Researcher: A phenylalanine on a target helix marks this site, along with leucines, prolines and arginines. The target is the OBG-type G domain of the GTPase Obg from Mycoplasmoides gallisepticum, and the binder is a 79-residue helical miniprotein.

Target sequence: ANVGIVGYPNAGKSTLISKLSNAKPKIANYQFTTLVPILGIVENNDKRLVFADIPGLIENASEGYGLGHDFLRHVERCEVLIHLISMNPLDHDDVIDAYEKIMTELRKYSQLLVNKKMLVVANKMDVEGASENFNKLRSYLAKKGIDISSISAINGDVNNLVDRVFDLYQ

Starting binder: HLTPEELGFSPEELKDLRKFVRYLVKKVKKYGGDEEKFQRAYARGARKYPKIWSKFMDVVDENDDAVYVYNELLEEALQ

Computed backbone of the complex, before any changes:
Amino acid sequence: ANVGIVGYPNAGKSTLISKLSNAKPKIANYQFTTLVPILGIVENNDKRLVFADIPGLIENASEGYGLGHDFLRHVERCEVLIHLISMNPLDHDDVIDAYEKIMTELRKYSQLLVNKKMLVVANKMDVEGASENFNKLRSYLAKKGIDISSISAINGDVNNLVDRVFDLYQ
Amino acid sequence: HLTPEELGFSPEELKDLRKFVRYLVKKVKKYGGDEEKFQRAYARGARKYPKIWSKFMDVVDENDDAVYVYNELLEEALQ
């Protein structure tokens, strides 16, 4: 896949692919479809990239034999990563911790993965309390020189994300 | 769309990919919303079908028509 989406299961990764892609499975009525690998083709200005959400990241990856390796091999194959993080207060006690836990897992596998082309994307901006979480995370990341975008994948409010991914891929 | 054969899958490889996809759907239905149990089952399945899943991802990197093959198998398994 050209673009990998990393993040917790609650981040909205499969919803994002569903909203961005015209080449997605027709499974809207099936429960728990977000648990299987989801692949989509995203088009922008006559260019096409494959976006993938491959299940395999868990908070305690050391407990799953082979699980982290399969996921991390997928991440290595991608040219661009989207680090998707839910801003819904019900999904995380601390959005900074959520960000850093994913980065820690990537770093454990390979220091080169933390240097891969990456967009940090705040999702679920449509819910109450999301703006406070977004401002907190954005302020934290700004100290590191890292920019962050904000979207609401479920509402289709993706705010130039496709353009930014395709620009970064080049 | 290119066919599975045109993408480079043998009939036996396509059969294995179909088995893997059916396995995933079976486990989603079995475990419902229990993400941890499903992810453990996914890891077991990936180790059971390591050659075909790795080949599938290689083919996707070379030709995105492989996405349609996967999506069709997924839709078939969900029926």
């Amino acid at each position: 896949a050209n673009v990998g989406i990393v993040g917790y299961p609650n981040a909205g990764k499969s919803t994002l692919i569903s909203k961005l892609s015209n080449a997605k499975p027709k499974i809207a009525n099936y429960q728990f479809t977000t648990l299987v690998p989801i692949l989509g083709i995203v088009e922008n200005n006559d260019k096409r990239l494959v976006f993938a959400d491959i299940p395999g990241l868990i908070e305690n990856a050391s407990e799953g034999y082979g699980l982290g390796h399969d996921f991390l091999r997928h991440v290595e194959r991608c040219e661009v990563l989207i680090h998707l993080i839910s801003m819904n207060p019900l999904d995380h006690d601390d959005v900074i911790d959520a960000y850093e836990k994913i980065m820690t897992e990537l770093r454990k596998y390979s220091q080169l993965l933390v240097n891969k082309k990456m967009l940090v994307v705040a999702n679920k901006m449509d819910v109450e309390g999301a703006s406070e979480n977004f401002n907190k995370l954005r302020s934290y990341l700004a100290k590191k020189g890292i920019d962050i975008s904000s979207i609401s994948a479920i509402n289709g409010d993706v705010n130039n994300l496709v353009d930014r991914v395709f620009d970064l891929y080049q | 769309h290119l066919t599975p054969e045109e993408l480079g899958f043998s009939p036996e490889e396509l059969k294995d990919l179909r088995k893997f996809v059916r396995y995933l759907v079976k486990k989603v239905k079995k475990y419902g919303g229990d993400e941890e149990k499903f992810q453990r089952a996914y890891a077991r399945g990936a180790r059971k079908y390591p050659k075909i899943w790795s080949k599938f991802m290689d083919v996707v990197d070379e030709n995105d028509d492989a996405v349609y093959v996967y999506n069709e198998l997924l839709e078939e398994a969900l029926q």

Modeller: Every structure and every effect on binding here is computed, and none is measured. Each trial is compared with the current lead, initially the starting binder.

Researcher: What comes of V60A in helix 3 with L78A in helix 4?

Modeller: The pair is disfavored by the calculation. Ala60 hardly reaches the target's Val50, which valine packed against, and Ala78 trades the target's Ile27 and Tyr30 for Phe32. Both changes remove nonpolar surface, but their effects cannot be separated.

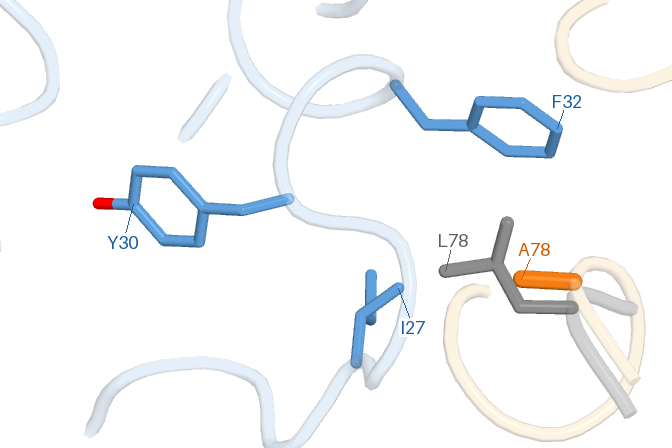
L78A, with the old side chain gray, the new one orange, and target Ile27, Tyr30 and Phe32 blue. Only one of the repeated predictions is pictured each time, with dashes for its possible hydrogen bonds; the discussion ignores those that don't recur across predictions.

Researcher: And G32A in a loop, with L74I in helix 4?

Modeller: The calculation has no clear preference, so the start stays. Ala32 finds no steady partner. In a shifted pose, Ile74 keeps the target's Pro25 and exchanges Ile27 and Val36 for Phe32, perhaps an even trade of nonpolar contacts.

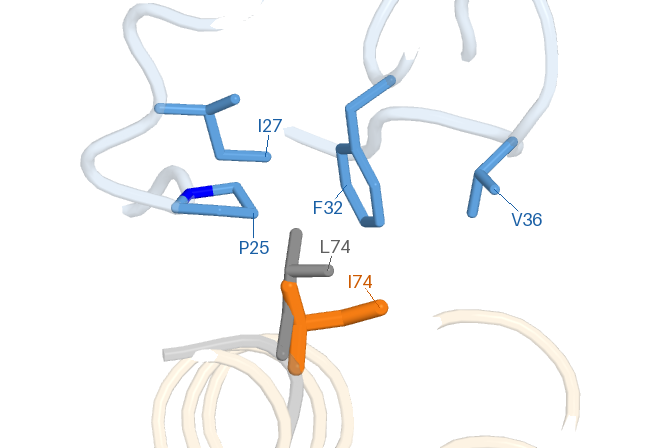
L74I beside target Pro25, Ile27, Phe32 and Val36.

Researcher: How about G45S and A46V in helix 2, plus N71Y in helix 4?

Modeller: They are disfavored. Ser45 has no stable contact, while Val46 rests against the target's Asp70. Tyr71 retains asparagine's hydrogen bond to the target's Ala23 backbone and adds one to Leu39's. These local gains don't explain the result.

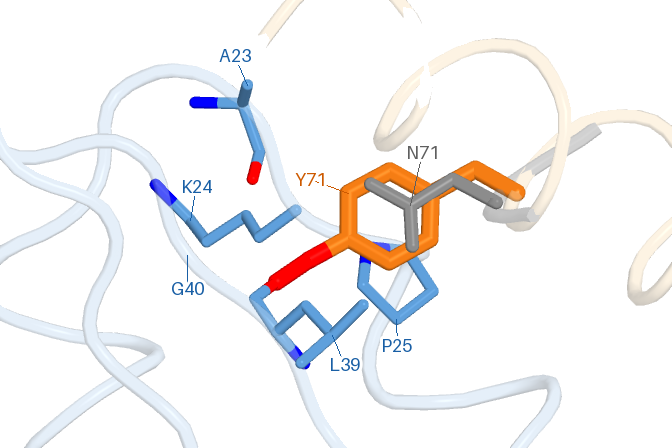
N71Y with target Ala23, Lys24, Pro25 and Leu39.

Researcher: What about G32Y, with Q39L in helix 2 and D58W in helix 3?

Modeller: The calculation disfavors the set. Tyr32 hydrogen-bonds to the target's Gln31, and Leu39 moves from target Ile58 to Gly56 and Asn60. Trp58 lies against the target's Arg77 but cannot replace aspartate's salt bridge, one possible cost.

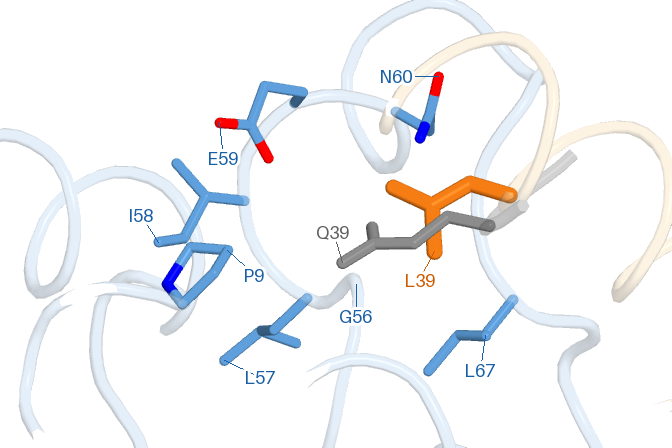
Q39L near target Gly56, Ile58 and Asn60.

Researcher: Does V28A alone, in helix 1, matter?

Modeller: It comes out about level and isn't kept. Alanine still meets the target's Phe32 and also touches Leu35, so a small nonpolar side chain seems sufficient.

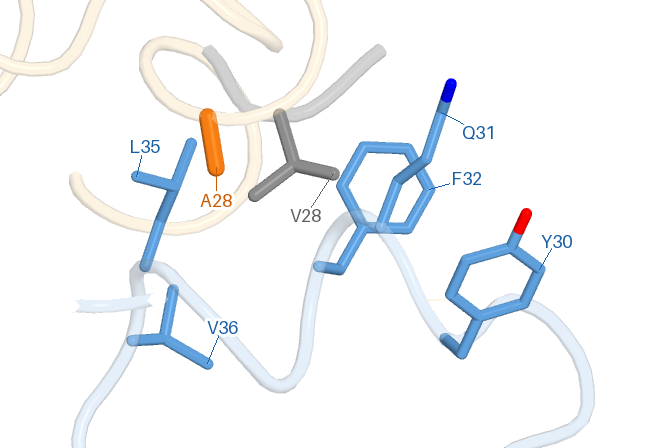
V28A beside target Phe32 and Leu35.

Researcher: And F38M, M57Q and V67T, across helices 2, 3 and 4?

Modeller: These are strongly disfavored by the calculation, and the binder can no longer be placed reliably. Previously, Phe38 covered target Leu35 and Val36, Met57 met target Ile54, and Val67 sat against target Leu39, Ile41 and Val50. Offering polar groups to those last two nonpolar patches may be costly.

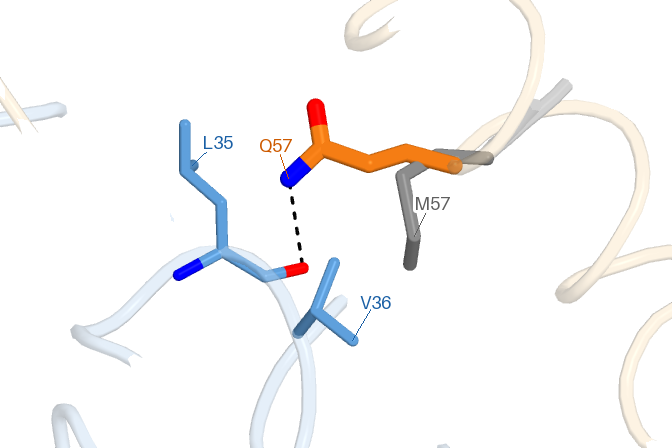
M57Q, with the old binder laid onto the new pose, and target Leu35 and Val36.

Researcher: What does F38Y do by itself?

Modeller: It is neither favored nor disfavored, so phenylalanine stays. Tyrosine keeps the packing against the target's Leu35 and hydrogen-bonds to its backbone, possibly offsetting lost contact with Val36.

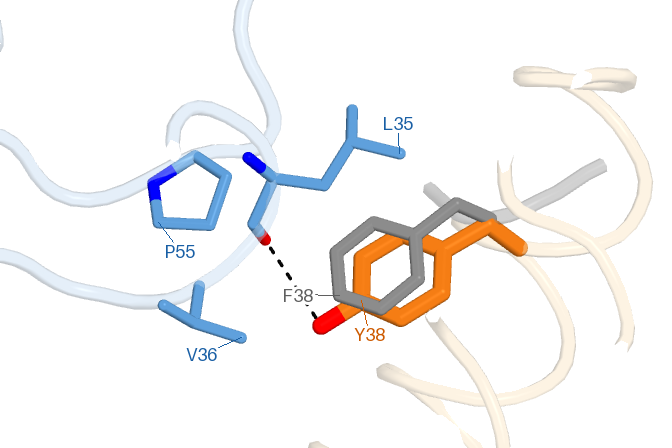
F38Y with target Leu35, Val36 and Pro55.

Researcher: How do G32L and Q39Y fare?

Modeller: The calculation disfavors them. Leu32 touches the target's Gln31. Tyr39 leaves target Ile58 to spread over Leu35, Pro55, Gly56 and Leu67, bonding to Gly56's backbone. Packing against target Pro9 and Pro37 is reduced elsewhere, so the added bulk may disturb its neighbors.

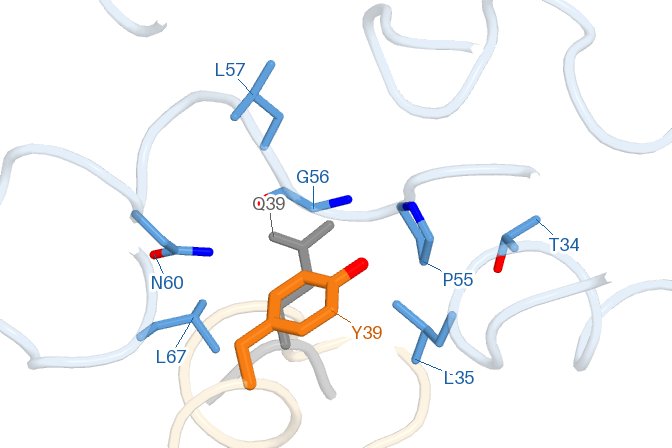
Q39Y among target Leu35, Pro55, Gly56 and Leu67.

Researcher: What about P50H in helix 3?

Modeller: It is favored by the calculation and becomes the current lead. Proline had no lasting target contact, whereas histidine hydrogen-bonds to the target's Arg73. The change earns the credit, though that bond may not be the whole reason, since removing proline also frees the backbone.

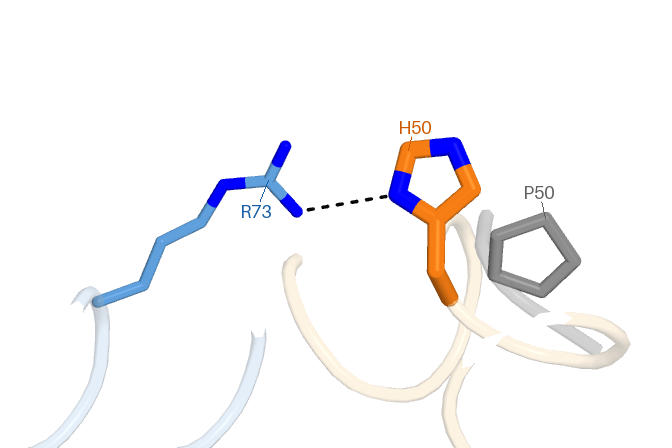
P50H beside target Arg73.

Researcher: With His50 in place, what does Q39H do?

Modeller: It is probably disfavored. In the current lead, Gln39 hydrogen-bonds to the backbone of the target's Gly56, which histidine only grazes. The flexible amide may fit better, and the binder's His50 also loses its bond.

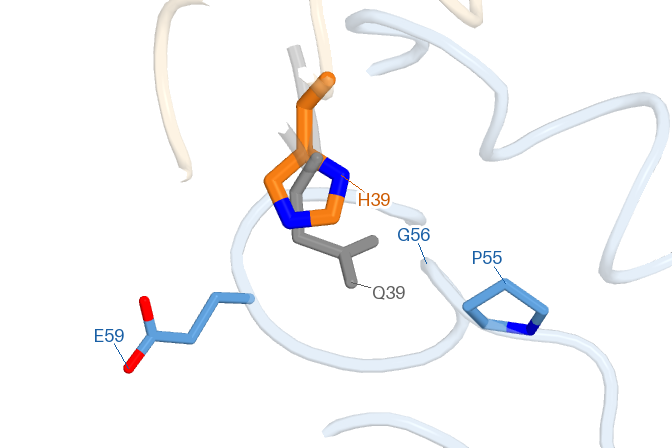
Q39H near target Pro55, Gly56 and Glu59.

Researcher: And V60A and L78A again, now with D64E in helix 4?

Modeller: The calculation is about indifferent, and none is kept. Glu64 preserves the salt bridge to the target's Arg48, and its longer chain also packs against that arginine. Ala60 only brushes target Val50, while Ala78 holds the Ile27 and Phe32 contacts that leucine makes in this lead.

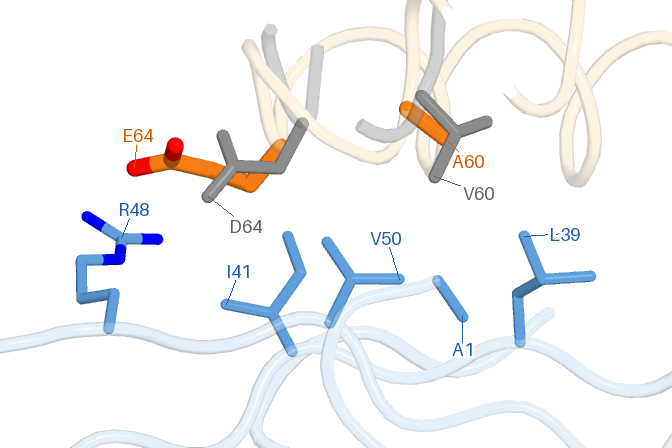
D64E and V60A with target Leu39, Ile41, Arg48 and Val50.

Researcher: What follows from E35I in helix 2 with V60S?

Modeller: That pair is heavily disfavored. Ile35 keeps the target's Pro9 and removes a like-charge approach to Glu59, which looks harmless. Ser60 loses most contact with target Val50 and puts a hydroxyl by nonpolar surface. That may hurt, but neither change is isolated.

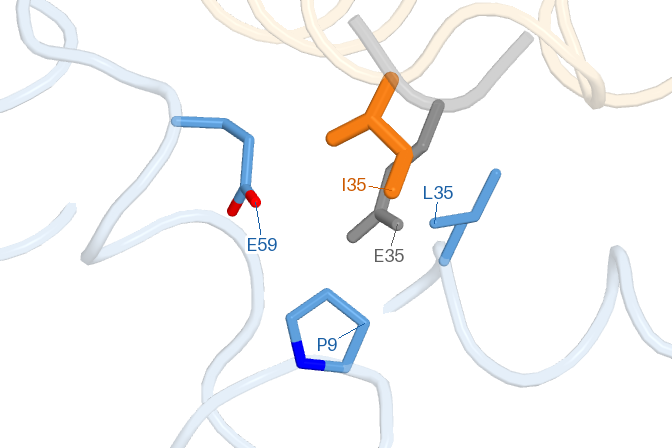
E35I with target Pro9, Leu35 and Glu59.

Researcher: How about F38M, Y42F and A46Y, all in helix 2?

Modeller: The calculation probably disfavors them. Met38 stays on the target's Leu35, Phe42 adds target Ile54 and Phe71, and Tyr46 leaves target Asp70 for Leu67 and Phe71. Despite the extra packing, contacts slip elsewhere, including the His50 bond, and the cause is unclear.

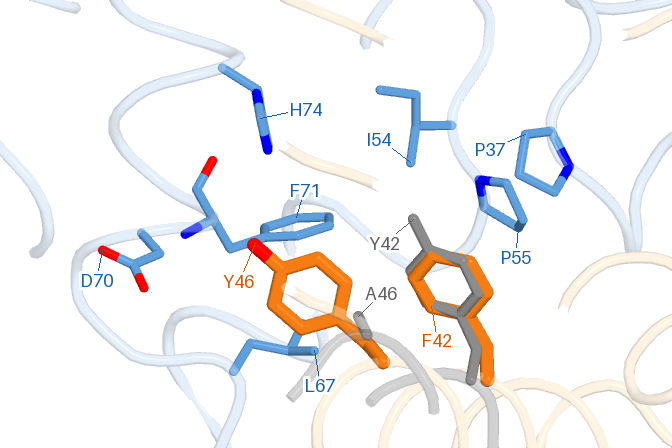
Y42F and A46Y among target Pro55, Leu67, Asp70 and Phe71.

Researcher: And D61V in helix 3?

Modeller: It makes little difference and isn't carried forward. Valine gives up the salt bridge to the target's Arg77, but rests on Ala1 and bonds through its backbone to Asn2. That bridge appears dispensable here.

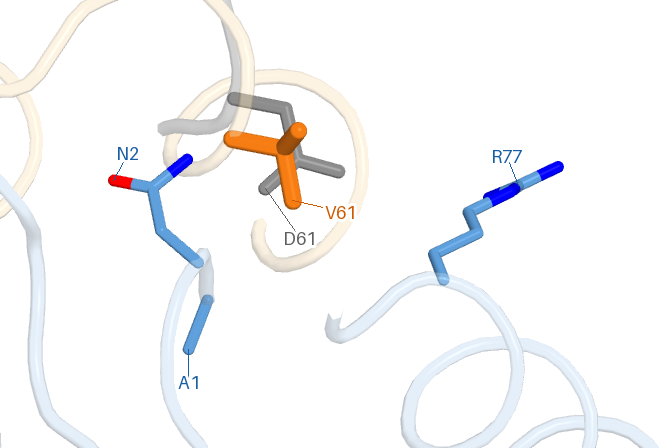
D61V beside target Ala1, Asn2 and Arg77.

Researcher: What of F56M in helix 3, with D64E and L78A?

Modeller: This combination is favored by the calculation, and all three enter the current lead. Met56 keeps phenylalanine's contact with the target's Leu39, Glu64 again lies along target Arg48, and Ala78 retains target Ile27. The last two were neutral alongside V60A, so flexible methionine may help, though no trial isolates it.

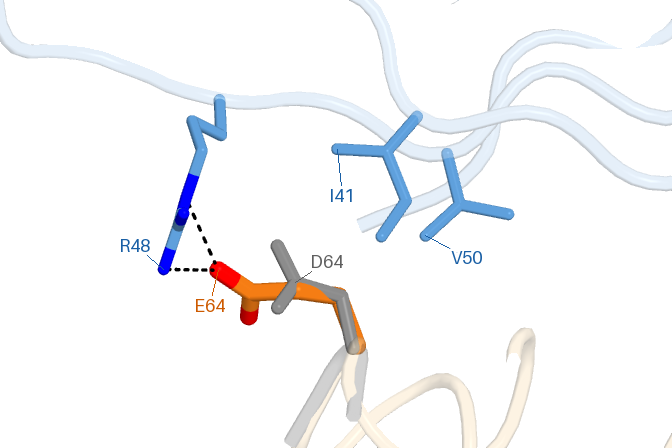
D64E with target Ile41, Arg48 and Val50.

Researcher: How do Y42V and V67M compare with that?

Modeller: They are disfavored, and the pose moves. Tyr42 spanned the target's Pro37, Pro55, Leu67 and Phe71 and bonded to Pro55's backbone, whereas valine reaches only Pro55. Met67 loses target Val50. Losing the broad aromatic ring is a plausible cost.

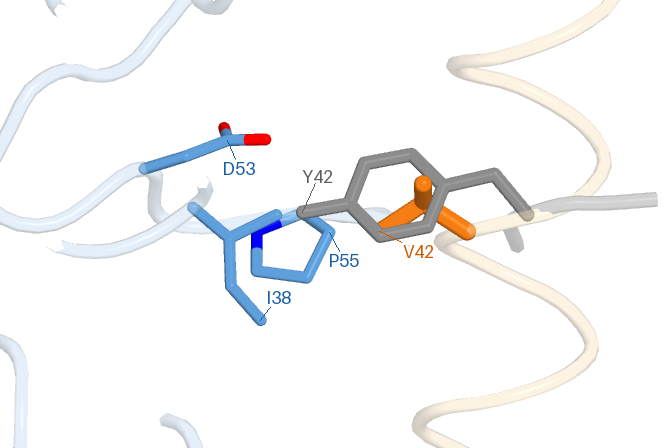
Y42V, with the old binder laid onto the new pose, and target Ile38, Asp53 and Pro55.

Researcher: And S54W in helix 3, with L74W and E75V in helix 4?

Modeller: The calculation disfavors this trio. As the binder shifts, Trp54 covers target Asp70, Arg73, His74 and Arg77, where serine made only glancing contact. Trp74 and Val75 both leave target Pro25 for Tyr30, and Glu75's bond to the target's Lys26 backbone disappears. The new packing may not repay releasing that loop.

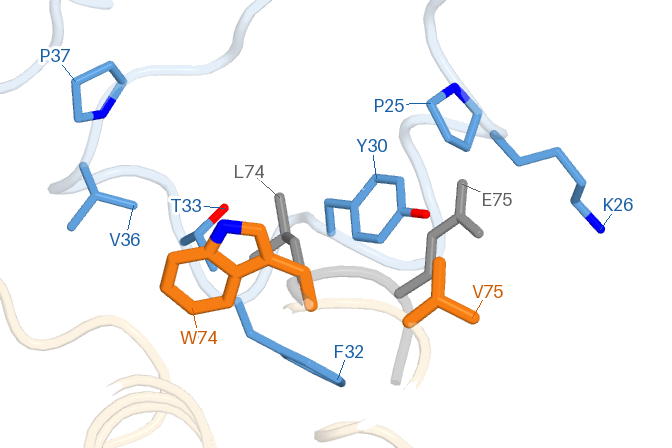
L74W and E75V near target Pro25, Lys26, Tyr30 and Val36.

Researcher: What about Y70F and A78L in helix 4?

Modeller: The result is roughly a tie, so the current lead stands. Without its hydroxyl, Phe70 loses the bond to the target's Pro37 backbone and sits against Ile38 and Leu39. Leu78 adds target Thr33. The pose shifts, and new bonds from the binder's Glu35 to target Lys13 and Ser14 may compensate.

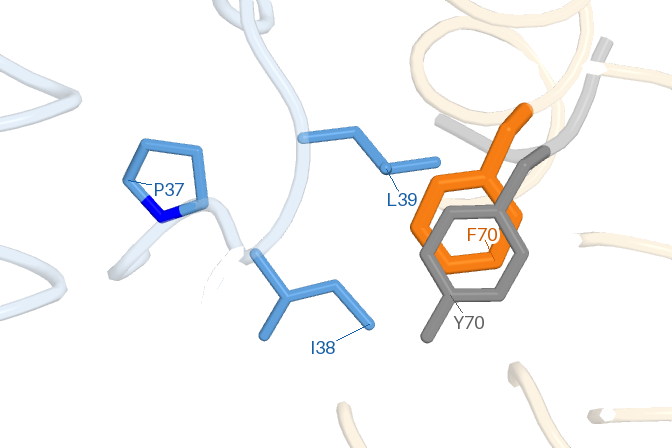
Y70F beside target Pro37, Ile38 and Leu39.

Researcher: And V60A with A66I in helix 4?

Modeller: The pair is favored by the calculation and is kept. Ile66 reaches the target's Leu39, where alanine had no steady contact, and Ala60 moves from target Val50 to Ala1 in a shifted pose. Added nonpolar contact may help, but the changes could be acting together.

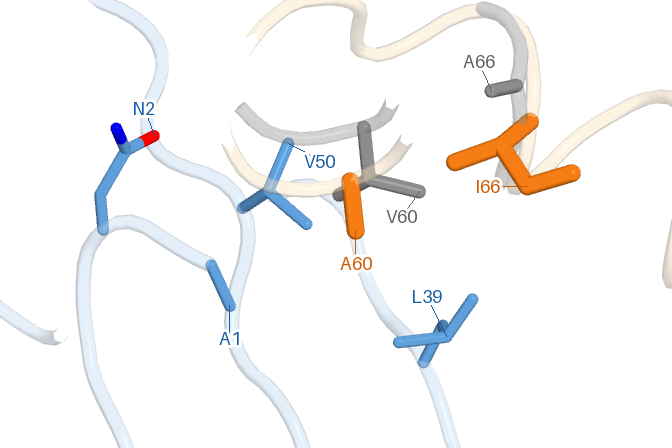
V60A and A66I with target Ala1, Leu39 and Val50.

Researcher: Which design ranks highest overall?

Modeller: The one carrying P50H, F56M, V60A, D64E, A66I and L78A. It is strongly favored over the start, with a confidently predicted interface.

Its sequence: HLTPEELGFSPEELKDLRKFVRYLVKKVKKYGGDEEKFQRAYARGARKYHKIWSKMMDVADENEDIVYVYNELLEEAAQ

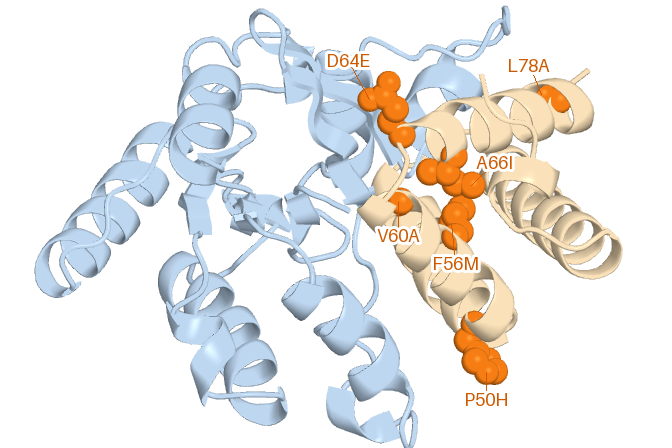
The final complex, with the target pale blue, the binder pale orange, and side chains that differ from the start as orange spheres.

Researcher: What does this target want from a binder?

Modeller: The predictions favor nonpolar cover for the target's stretch from Phe32 to Ile41. The binder's Val28 and Phe38 meet target Leu35 and Val36, its Met56, Met57, Ile66 and Val67 surround target Leu39, and its Leu74 lies on target Pro25 and Ile27. Aromatic Tyr42 and Trp53 cover target Pro55. Alanine can suffice at binder positions 60 and 78, depending on accompanying changes.

Around that core they favor polar partners: the binder's Glu64 with target Arg48, Asp58 with an arginine, Asn71 and Glu75 with the backbone of target Ala23 and Lys26, and Glu35 and Gln39 with target Lys13 and Ser14. Histidine is favored over proline at binder position 50, although its hydrogen bond does not persist.

Combinations that make the core polar, shrink Tyr42, or put bulky residues at binder positions 32, 71 or 74 are disfavored, and so, with varying certainty, are those replacing Gln39. Extra contacts at one position often come with losses elsewhere, so predicted binding is best judged across the whole interface.